Side-chain swaps in a nanobody designed against tRNA 2-thiouridine synthesizing protein A

A cysteine set between two prolines marked the site studied on tRNA 2-thiouridine synthesizing protein A from Gammaproteobacteria. Beside this loop lay a helix bearing hydrophobic and basic side chains, and another bearing an aspartate and an arginine.

Target sequence: MDSSQLKIVTIDAIGQPCPMPLLMLKRALKANSITETKFHLISSDENSEVDILRYCQLHHLQCRFQMISDHEFHYEIAQNMQD

Starting nanobody (VHH) sequence: EVQLVESGGGLVQTGGSLRLSCTASGSISGFYFMGWYRQVPGTQYELVAGIYSDGGLLYEDSVKGRFTISRDNAKNTLYLQMNSLKPEDTGMYYCAGFDLYSDLDSWGQGTQVTVSS

Predicted starting complex, target first:
Amino acid sequence: MDSSQLKIVTIDAIGQPCPMPLLMLKRALKANSITETKFHLISSDENSEVDILRYCQLHHLQCRFQMISDHEFHYEIAQNMQD
Amino acid sequence: EVQLVESGGGLVQTGGSLRLSCTASGSISGFYFMGWYRQVPGTQYELVAGIYSDGGLLYEDSVKGRFTISRDNAKNTLYLQMNSLKPEDTGMYYCAGFDLYSDLDSWGQGTQVTVSS
């Protein structure tokens, strides 16, 4: 595999209340190789931060959170580089 | 496949209390998250209170200190104790459950809560 770029999977969870953004992330993780894929999740529910960050911490996934506005939250999720 | 049925709604005066019940047709212990949602007219469902499978709780800010979510896995029932009710709590209240392995969520038909001034 050419390692210069990972596949990017976008998960659009705008309008989905907790815990739907997390469930959508789980489906995407199940359907894609974590070693080949970066996930970009977009949510409009402020409670998604609790779900997403908790899940990533428990499963040792890298997660970068960014609040774009009061109604738009972005998460970049990828395999943690540490074993 | 698990059916949820809400009960306990009704008409109550400001400052009153109601207890909502959500009875499942099967085990609720498999749900990752169960919640009470209310529909804001003309918009999407709003989460009022939720409970995770490990016991973690979520409450909307406007209901903290007034509402309490709880569950009884042996009775396959989710509860919402609603105290110090206000007219702005008026709405249709729905029970929902979400598992981690299915694309399907489970929703009840709703129970009306009306708070008069």

All structures and binding outcomes were computed predictions, not laboratory measurements. Residues were numbered sequentially along each chain rather than by an antibody scheme.

In the starting model, binder F33 (CDR1) and framework residues Y37, Q44 and L47 covered the target loop from G15 to P19, which included the cysteine, C18. Binder Y32 (CDR1) and F98, L100 and D103 (CDR3) lined the target helix from M20 to R27, while Y52 and D54 (CDR2) faced target D51 and R54. All swaps were in the binder, and each candidate was built on the running best, initially the starting design.

(1) Y52R+D54P+D103M ranked worse than the starting design. Binder Y52 had lain against target D51 and hydrogen-bonded to it, while binder D54 and D103 had formed salt bridges with target R54 and R27, respectively. Removing acids that faced arginines may have been costly, but the candidate could not be placed reliably on the target, so its new contacts were unknown.

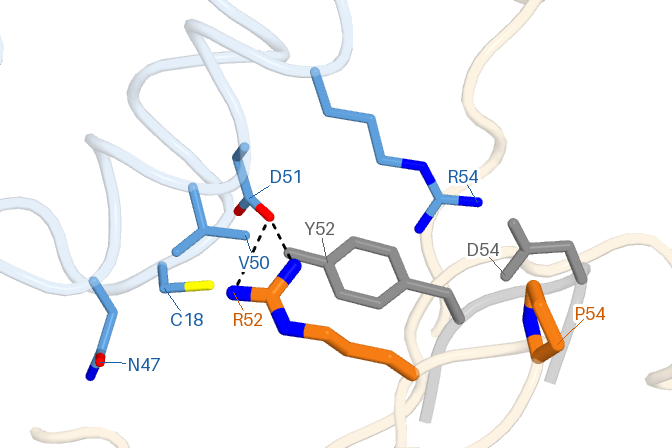
Y52R+D54P near target C18, N47, V50, D51 and R54, with old side chains in gray, new ones in orange and target residues in blue. Only one of the repeated predictions is pictured each time, with dashes for its possible hydrogen bonds; the text counts only contacts that most of the models share.

(2) Y32K+L58G+D103Q came out behind in the prediction. Binder Y32 had rested on target L22, L58 in CDR2 had grazed target C18 and N47, and D103 had paired with target R27. No dependable binding arrangement emerged. Lysine is a poor partner for leucine and glutamine lacks the charge for a salt bridge, but neither effect was isolated.

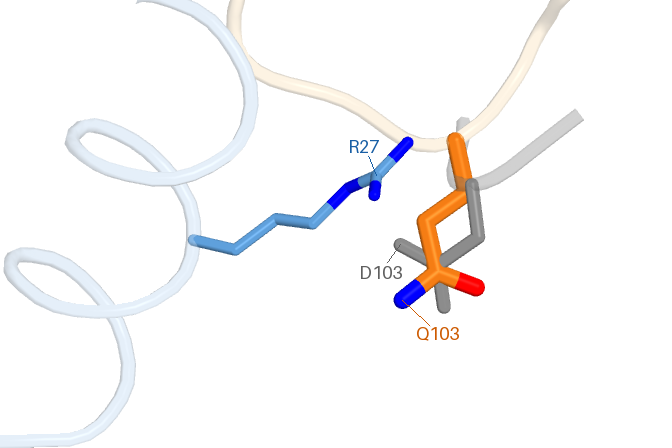
D103Q beside target R27, overlaid on the earlier design's pose.

(3) With I28T alone, predicted binding was reduced. This CDR1 isoleucine had made no persistent contact with the target, and the placement of the threonine variant was uncertain. The contacts did not explain the result.

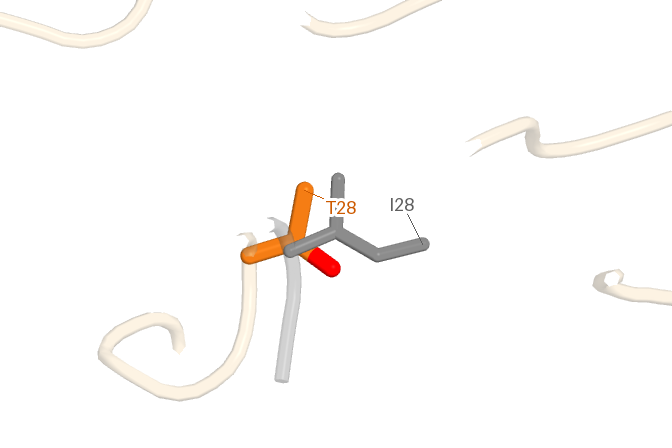
I28T overlaid on the earlier pose, with no target residue near enough to draw.

(4) Y52F+D54T+D103Y was computed to be unfavorable. Phenylalanine kept the ring that had met target D51 but lacked the hydrogen-bonding hydroxyl, and neutral residues replaced the aspartates that had faced target R54 and R27. A loss of polar pairing was a plausible cause, although the modelled complex was too uncertain to confirm it.

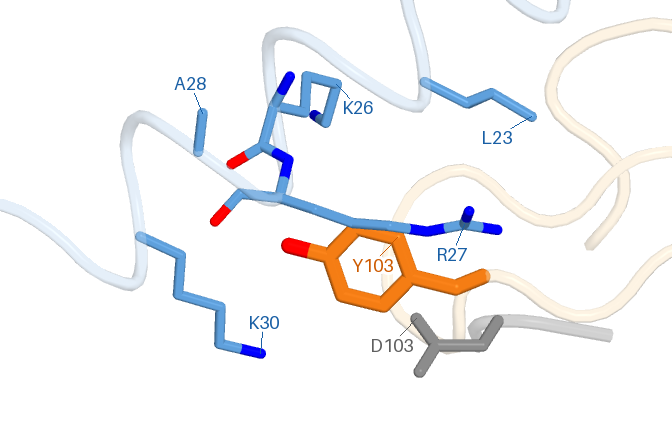
D103Y on the earlier pose, with target L23, K26, R27, A28 and K30.

(5) The candidate carrying Y52T+D99E was expected to be a weaker binder. Threonine was probably too short to reach target D51 as the tyrosine had, whereas binder D99 in CDR3 had only brushed target L23. Neither new side chain could be located with confidence.

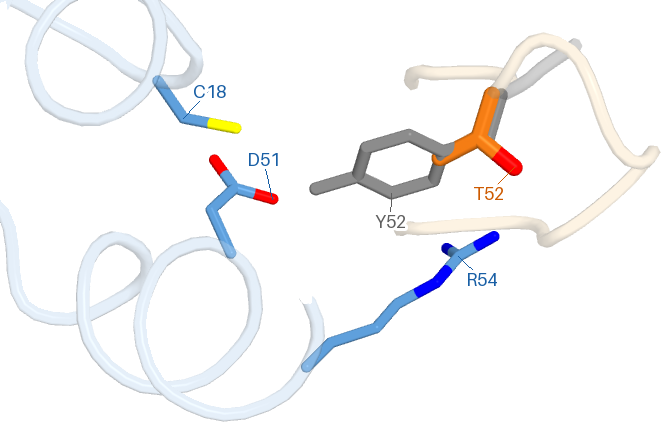
Y52T on the earlier pose, with target C18, D51 and R54.

(6) F33L+Y52F+D99E ranked worse than the running best. Each swap was chemically conservative, yet together they removed the aromatic ring lying on target C18 and P19, deleted the hydroxyl facing target D51 and lengthened the acid near target L23. The prediction gave no trustworthy geometry, and the loss could not be assigned to one swap.

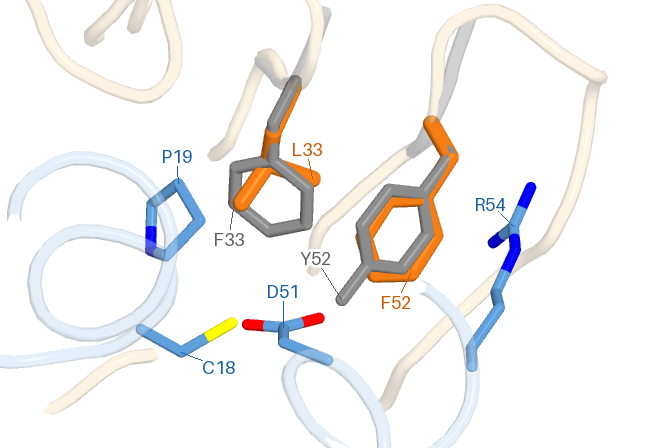
F33L+Y52F on the earlier pose, with target C18, P19, D51 and R54.

(7) For Y52F+L58F+L104D, predicted binding was reduced, and the starting design remained the running best. Binder L58 had been in slight contact with target C18 and N47, and L104 in CDR3 had had no regular partner. The new contacts were unresolved. Every candidate containing Y52F had fallen behind, consistent with a useful hydrogen bond to target D51, though that swap was never made alone.

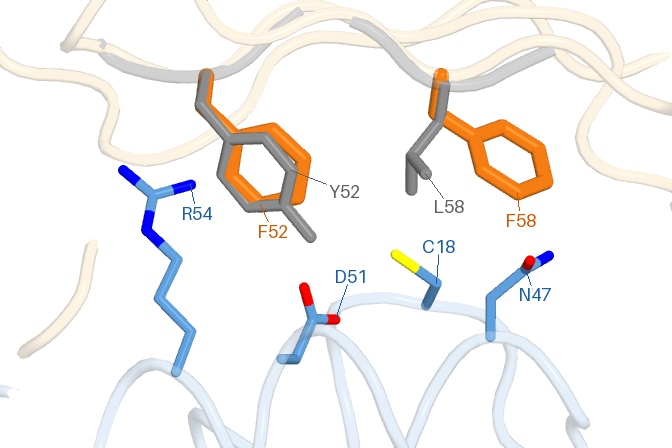
Y52F+L58F on the earlier pose, with target C18, N47, D51 and R54.

(8) Y52R+D54P+Y101A came out far ahead in the prediction and became the running best. Where the tyrosine had hydrogen-bonded to target D51, binder R52 formed a salt bridge with it, lay against target V50 and hydrogen-bonded to the backbone of target N47. A long, positively charged side chain appeared to suit this surface. Binder P54 gave up the salt bridge to target R54 but hydrogen-bonded to it through its own backbone. In CDR3, A101 lightly touched target K26, whereas Y101 had had no lasting contact. Elsewhere, the binder's L100 backbone bonded to target K26, D105 gained a salt bridge with target R27, and L47 left target C18. Candidate 1 had carried the same CDR2 swaps, so the gain seemed to depend on adding Y101A, avoiding D103M, or both.

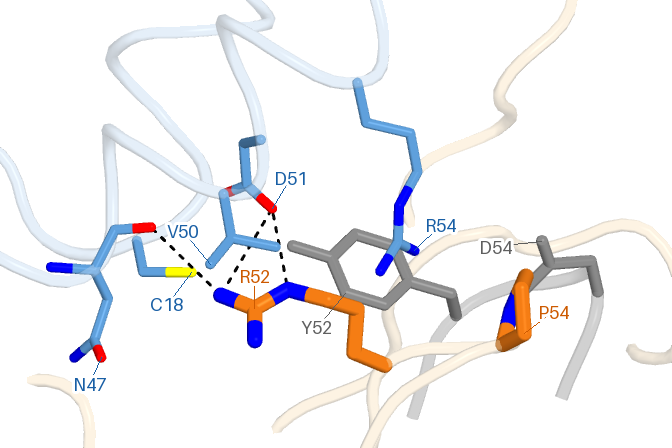
Y52R+D54P with target C18, N47, V50, D51 and R54.

(9) Y32N+R52P ranked far worse than the new running best. Neither N32 nor P52 kept a stable contact, so the tyrosine's packing on target L22 and the arginine's hold on target N47, V50 and D51 were lost. Binder L58 also parted from target N47, and the backbones of D99 and S102 released target K26. New contacts from binder L100 to target P19 and from binder D103 to target K26 evidently did not compensate.

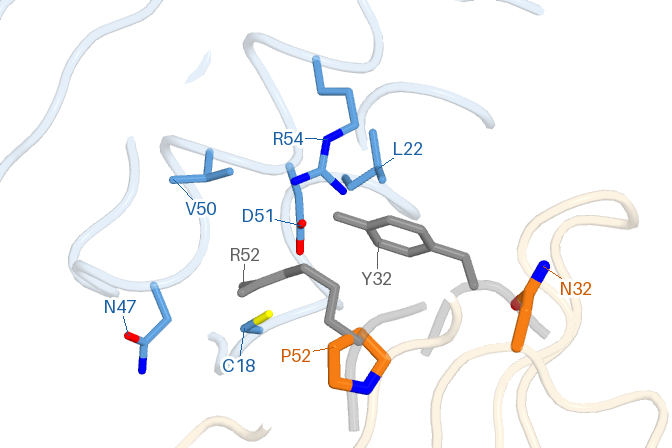
Y32N+R52P with target C18, L22, N47, V50, D51 and R54.

(10) The single CDR3 swap S102A improved predicted binding and was carried forward. The serine's backbone had hydrogen-bonded to target K26, whereas alanine made no consistent contact, and the backbone bond from binder D99 to that lysine also disappeared. In exchange, binder Y32 gained a hydrogen bond to target R54 and L100 settled against target L22. The benefit was therefore probably indirect, perhaps arising from a small adjustment of the loop.

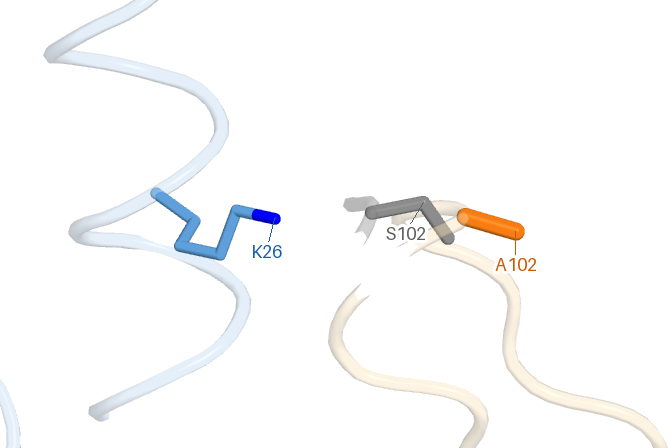
S102A beside target K26.

(11) R52Y+P54D+A101Y was computed to be strongly unfavorable. It reversed the swaps of candidate 8 while keeping A102, and the binder shifted on the target. Y52 hydrogen-bonded to target D51 without the arginine's other contacts, binder D54 found no steady partner, and Y101 lay against the target's L58. Binder Y32 lost target P19, L22 and R54. Gains elsewhere, including binder L47 on target P17 and a bond from the L100 backbone to target H59, apparently fell short. The result supported the value of R52, P54 and A101 as a set.

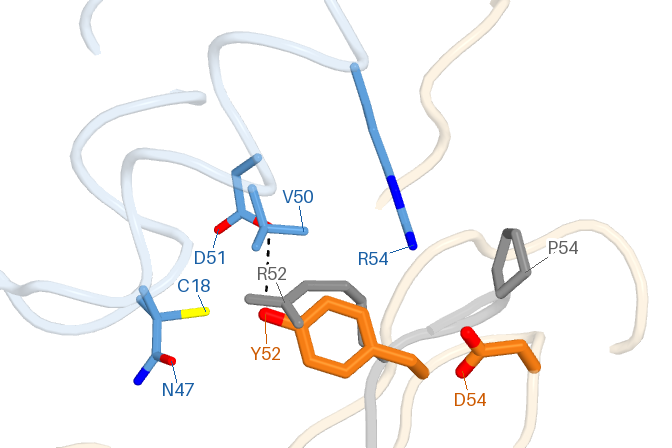
R52Y+P54D with target C18, N47, V50, D51 and R54.

(12) Y32G+R52A fell far behind in the prediction. In the running best, binder Y32 spanned both target helices, resting on P19, L22 and D51 and hydrogen-bonding to D51 and R54, while binder R52 supplied the countercharge to target D51. Glycine and alanine presumably lacked the reach and polar groups for either role, and no reliable complex was obtained.

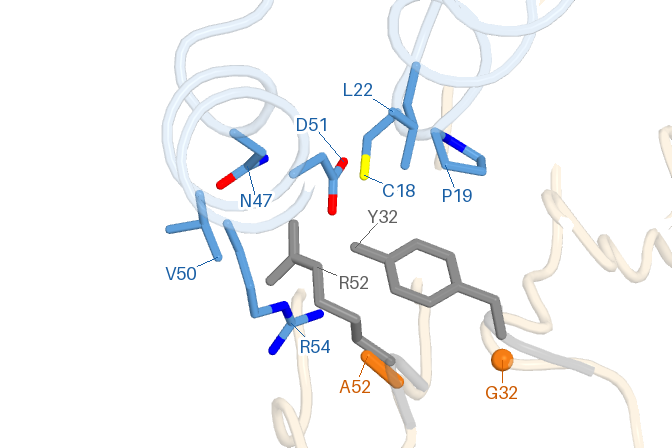
Y32G+R52A on the earlier pose, with target C18, P19, L22, N47, V50, D51 and R54.

(13) With G30F+R52L+P54N, predicted binding was greatly reduced. Binder G30 in CDR1 had not engaged the target steadily, and the candidate's orientation was uncertain. Leucine could provide neither the salt bridge to target D51 nor a side-chain hydrogen bond to target N47, which offered one likely explanation. Replacing the rigid proline may also have loosened the backbone that met target R54.

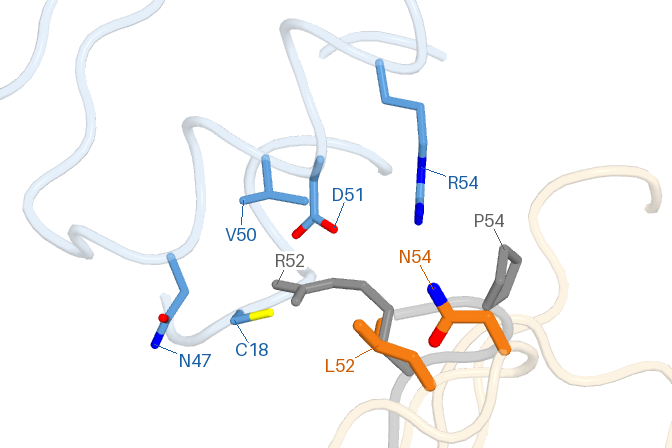
R52L+P54N on the earlier pose, with target C18, N47, V50, D51 and R54.

(14) F98R+L100E was expected to give a much weaker binder. Binder F98 had covered target P19, M20 and L23, and L100 had lain along target L22 and K26. The new side chains could not be positioned reliably. Both swaps brought charge to a largely nonpolar patch, where the cost of shedding water probably outweighed any attraction between the glutamate and target K26.

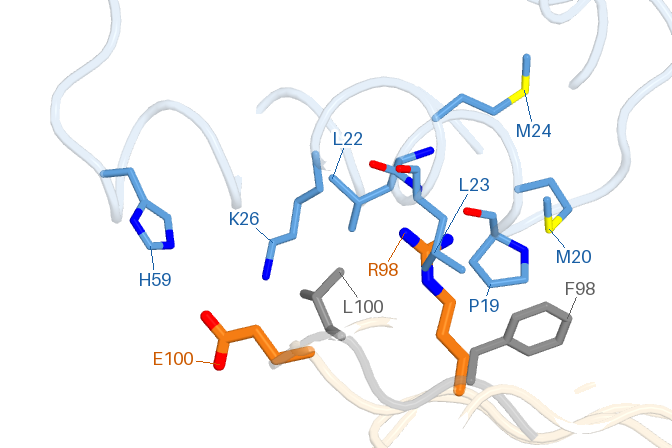
F98R+L100E on the earlier pose, with target P19, M20, L22, L23, M24, K26 and H59.

(15) Y32V+D105E ranked far worse. In CDR3, E105 preserved the salt bridge to target R27 but not the aspartate's packing against target L23, and V32 kept none of the tyrosine's contacts. Binder P54 also lost its backbone bond to target R54, and L100 left target L22. Binder R52 no longer sat close to the like-charged target R54, but any relief seemed insufficient. The contacts pointed mainly to Y32V, although it was not tested separately.

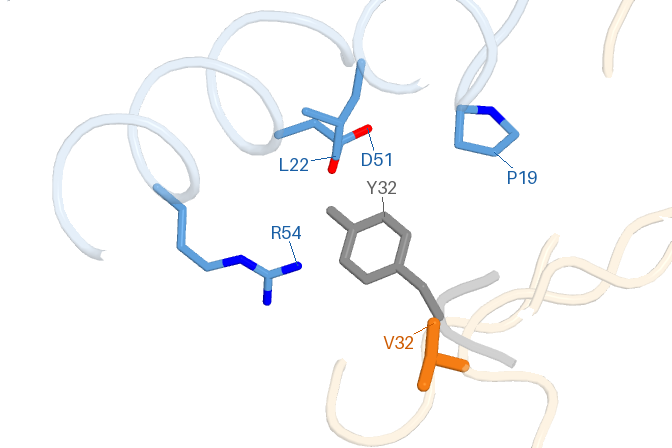
Y32V with target P19, L22, D51 and R54.

(16) F33M+D103S was computed to be favorable and became the running best. Methionine, nonpolar and flexible, covered target C18 and P19 as the phenylalanine had. Binder D103 had by then been paired with target K30, and serine exchanged that salt bridge for a hydrogen bond from its own backbone to target R27. Binder P54 gained packing against target R54, the A101 backbone bonded to target K26, and D105 reached target M20. Unlike in the starting design, D105 already paired with target R27, which may have made the acid at position 103 dispensable. The shares of the two swaps were not separated.

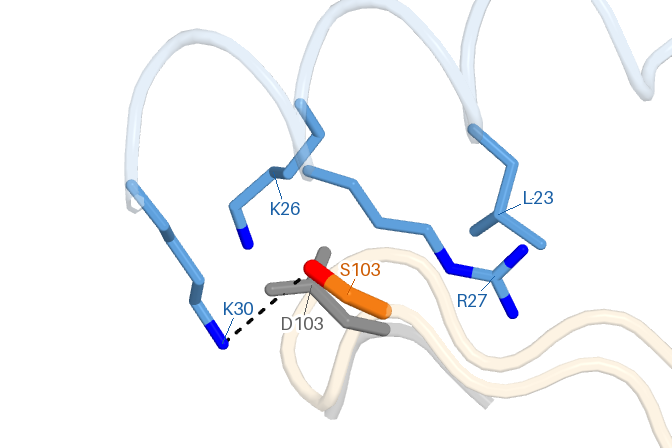
D103S with target L23, K26, R27 and K30.

(17) P54V+L58F came out far behind in the prediction and was not kept. Binder P54 had both touched and hydrogen-bonded to target R54, and binder L58 had rested on target N47. Valine may have altered the CDR2 turn and phenylalanine may have crowded the asparagine, but the complex was too poorly defined to show either effect.

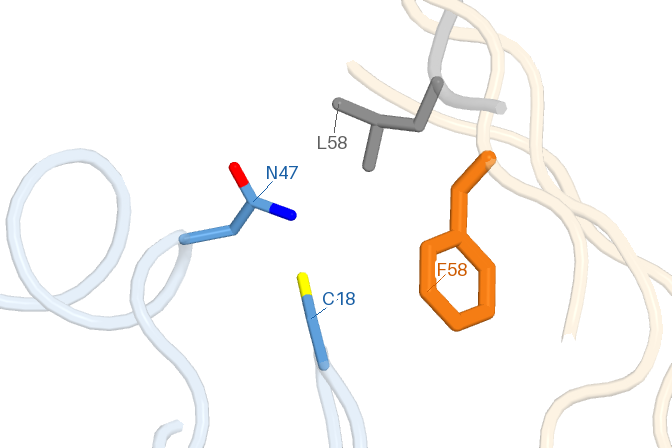
L58F on the earlier pose, with target C18 and N47.

The best design overall was candidate 16, which carried F33M+Y52R+D54P+Y101A+S102A+D103S. It ranked far better than the starting design, and its interface was predicted with moderate confidence.

Final sequence: EVQLVESGGGLVQTGGSLRLSCTASGSISGFYMMGWYRQVPGTQYELVAGIRSPGGLLYEDSVKGRFTISRDNAKNTLYLQMNSLKPEDTGMYYCAGFDLAASLDSWGQGTQVTVSS

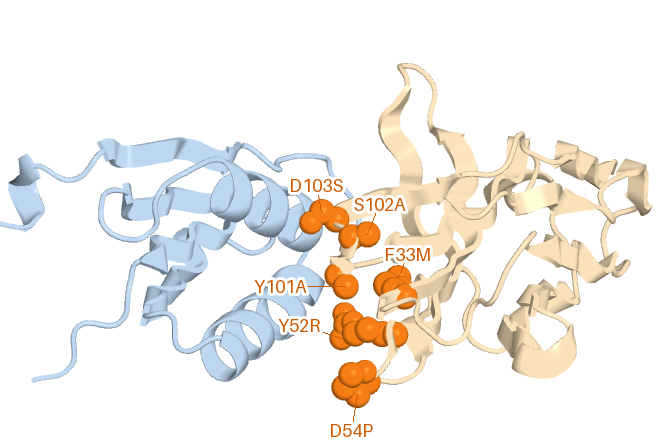
The whole final complex, with the target in pale blue, the binder in pale orange and side chains that differ from the start as orange spheres.

Taken together, the predictions favored a binder with a nonpolar center and polar edges. Over target P17 to L23, they favored hydrophobic or aromatic side chains: M33, F98, L100 and the unvaried Y37, which also hydrogen-bonded to the backbone of target C18. Between the target helices they favored tyrosine at binder position 32, with a ring for packing and a hydroxyl for target D51 and R54. In CDR2 they favored arginine at 52 facing target D51 and proline at 54 against target R54, a pair that came out ahead only alongside A101, with leucine kept at 58. Along target K26 and R27, they favored small residues at binder positions 101 to 103, hydrogen bonds from the CDR3 backbone and an aspartate at 105.

The predictions disfavored candidates that replaced binder Y32, exchanged R52 for an uncharged residue, put charges at 98 and 100, or placed phenylalanine at 58. Most of these swaps were made in groups, so the preferences were better supported as combinations than as rules for single positions.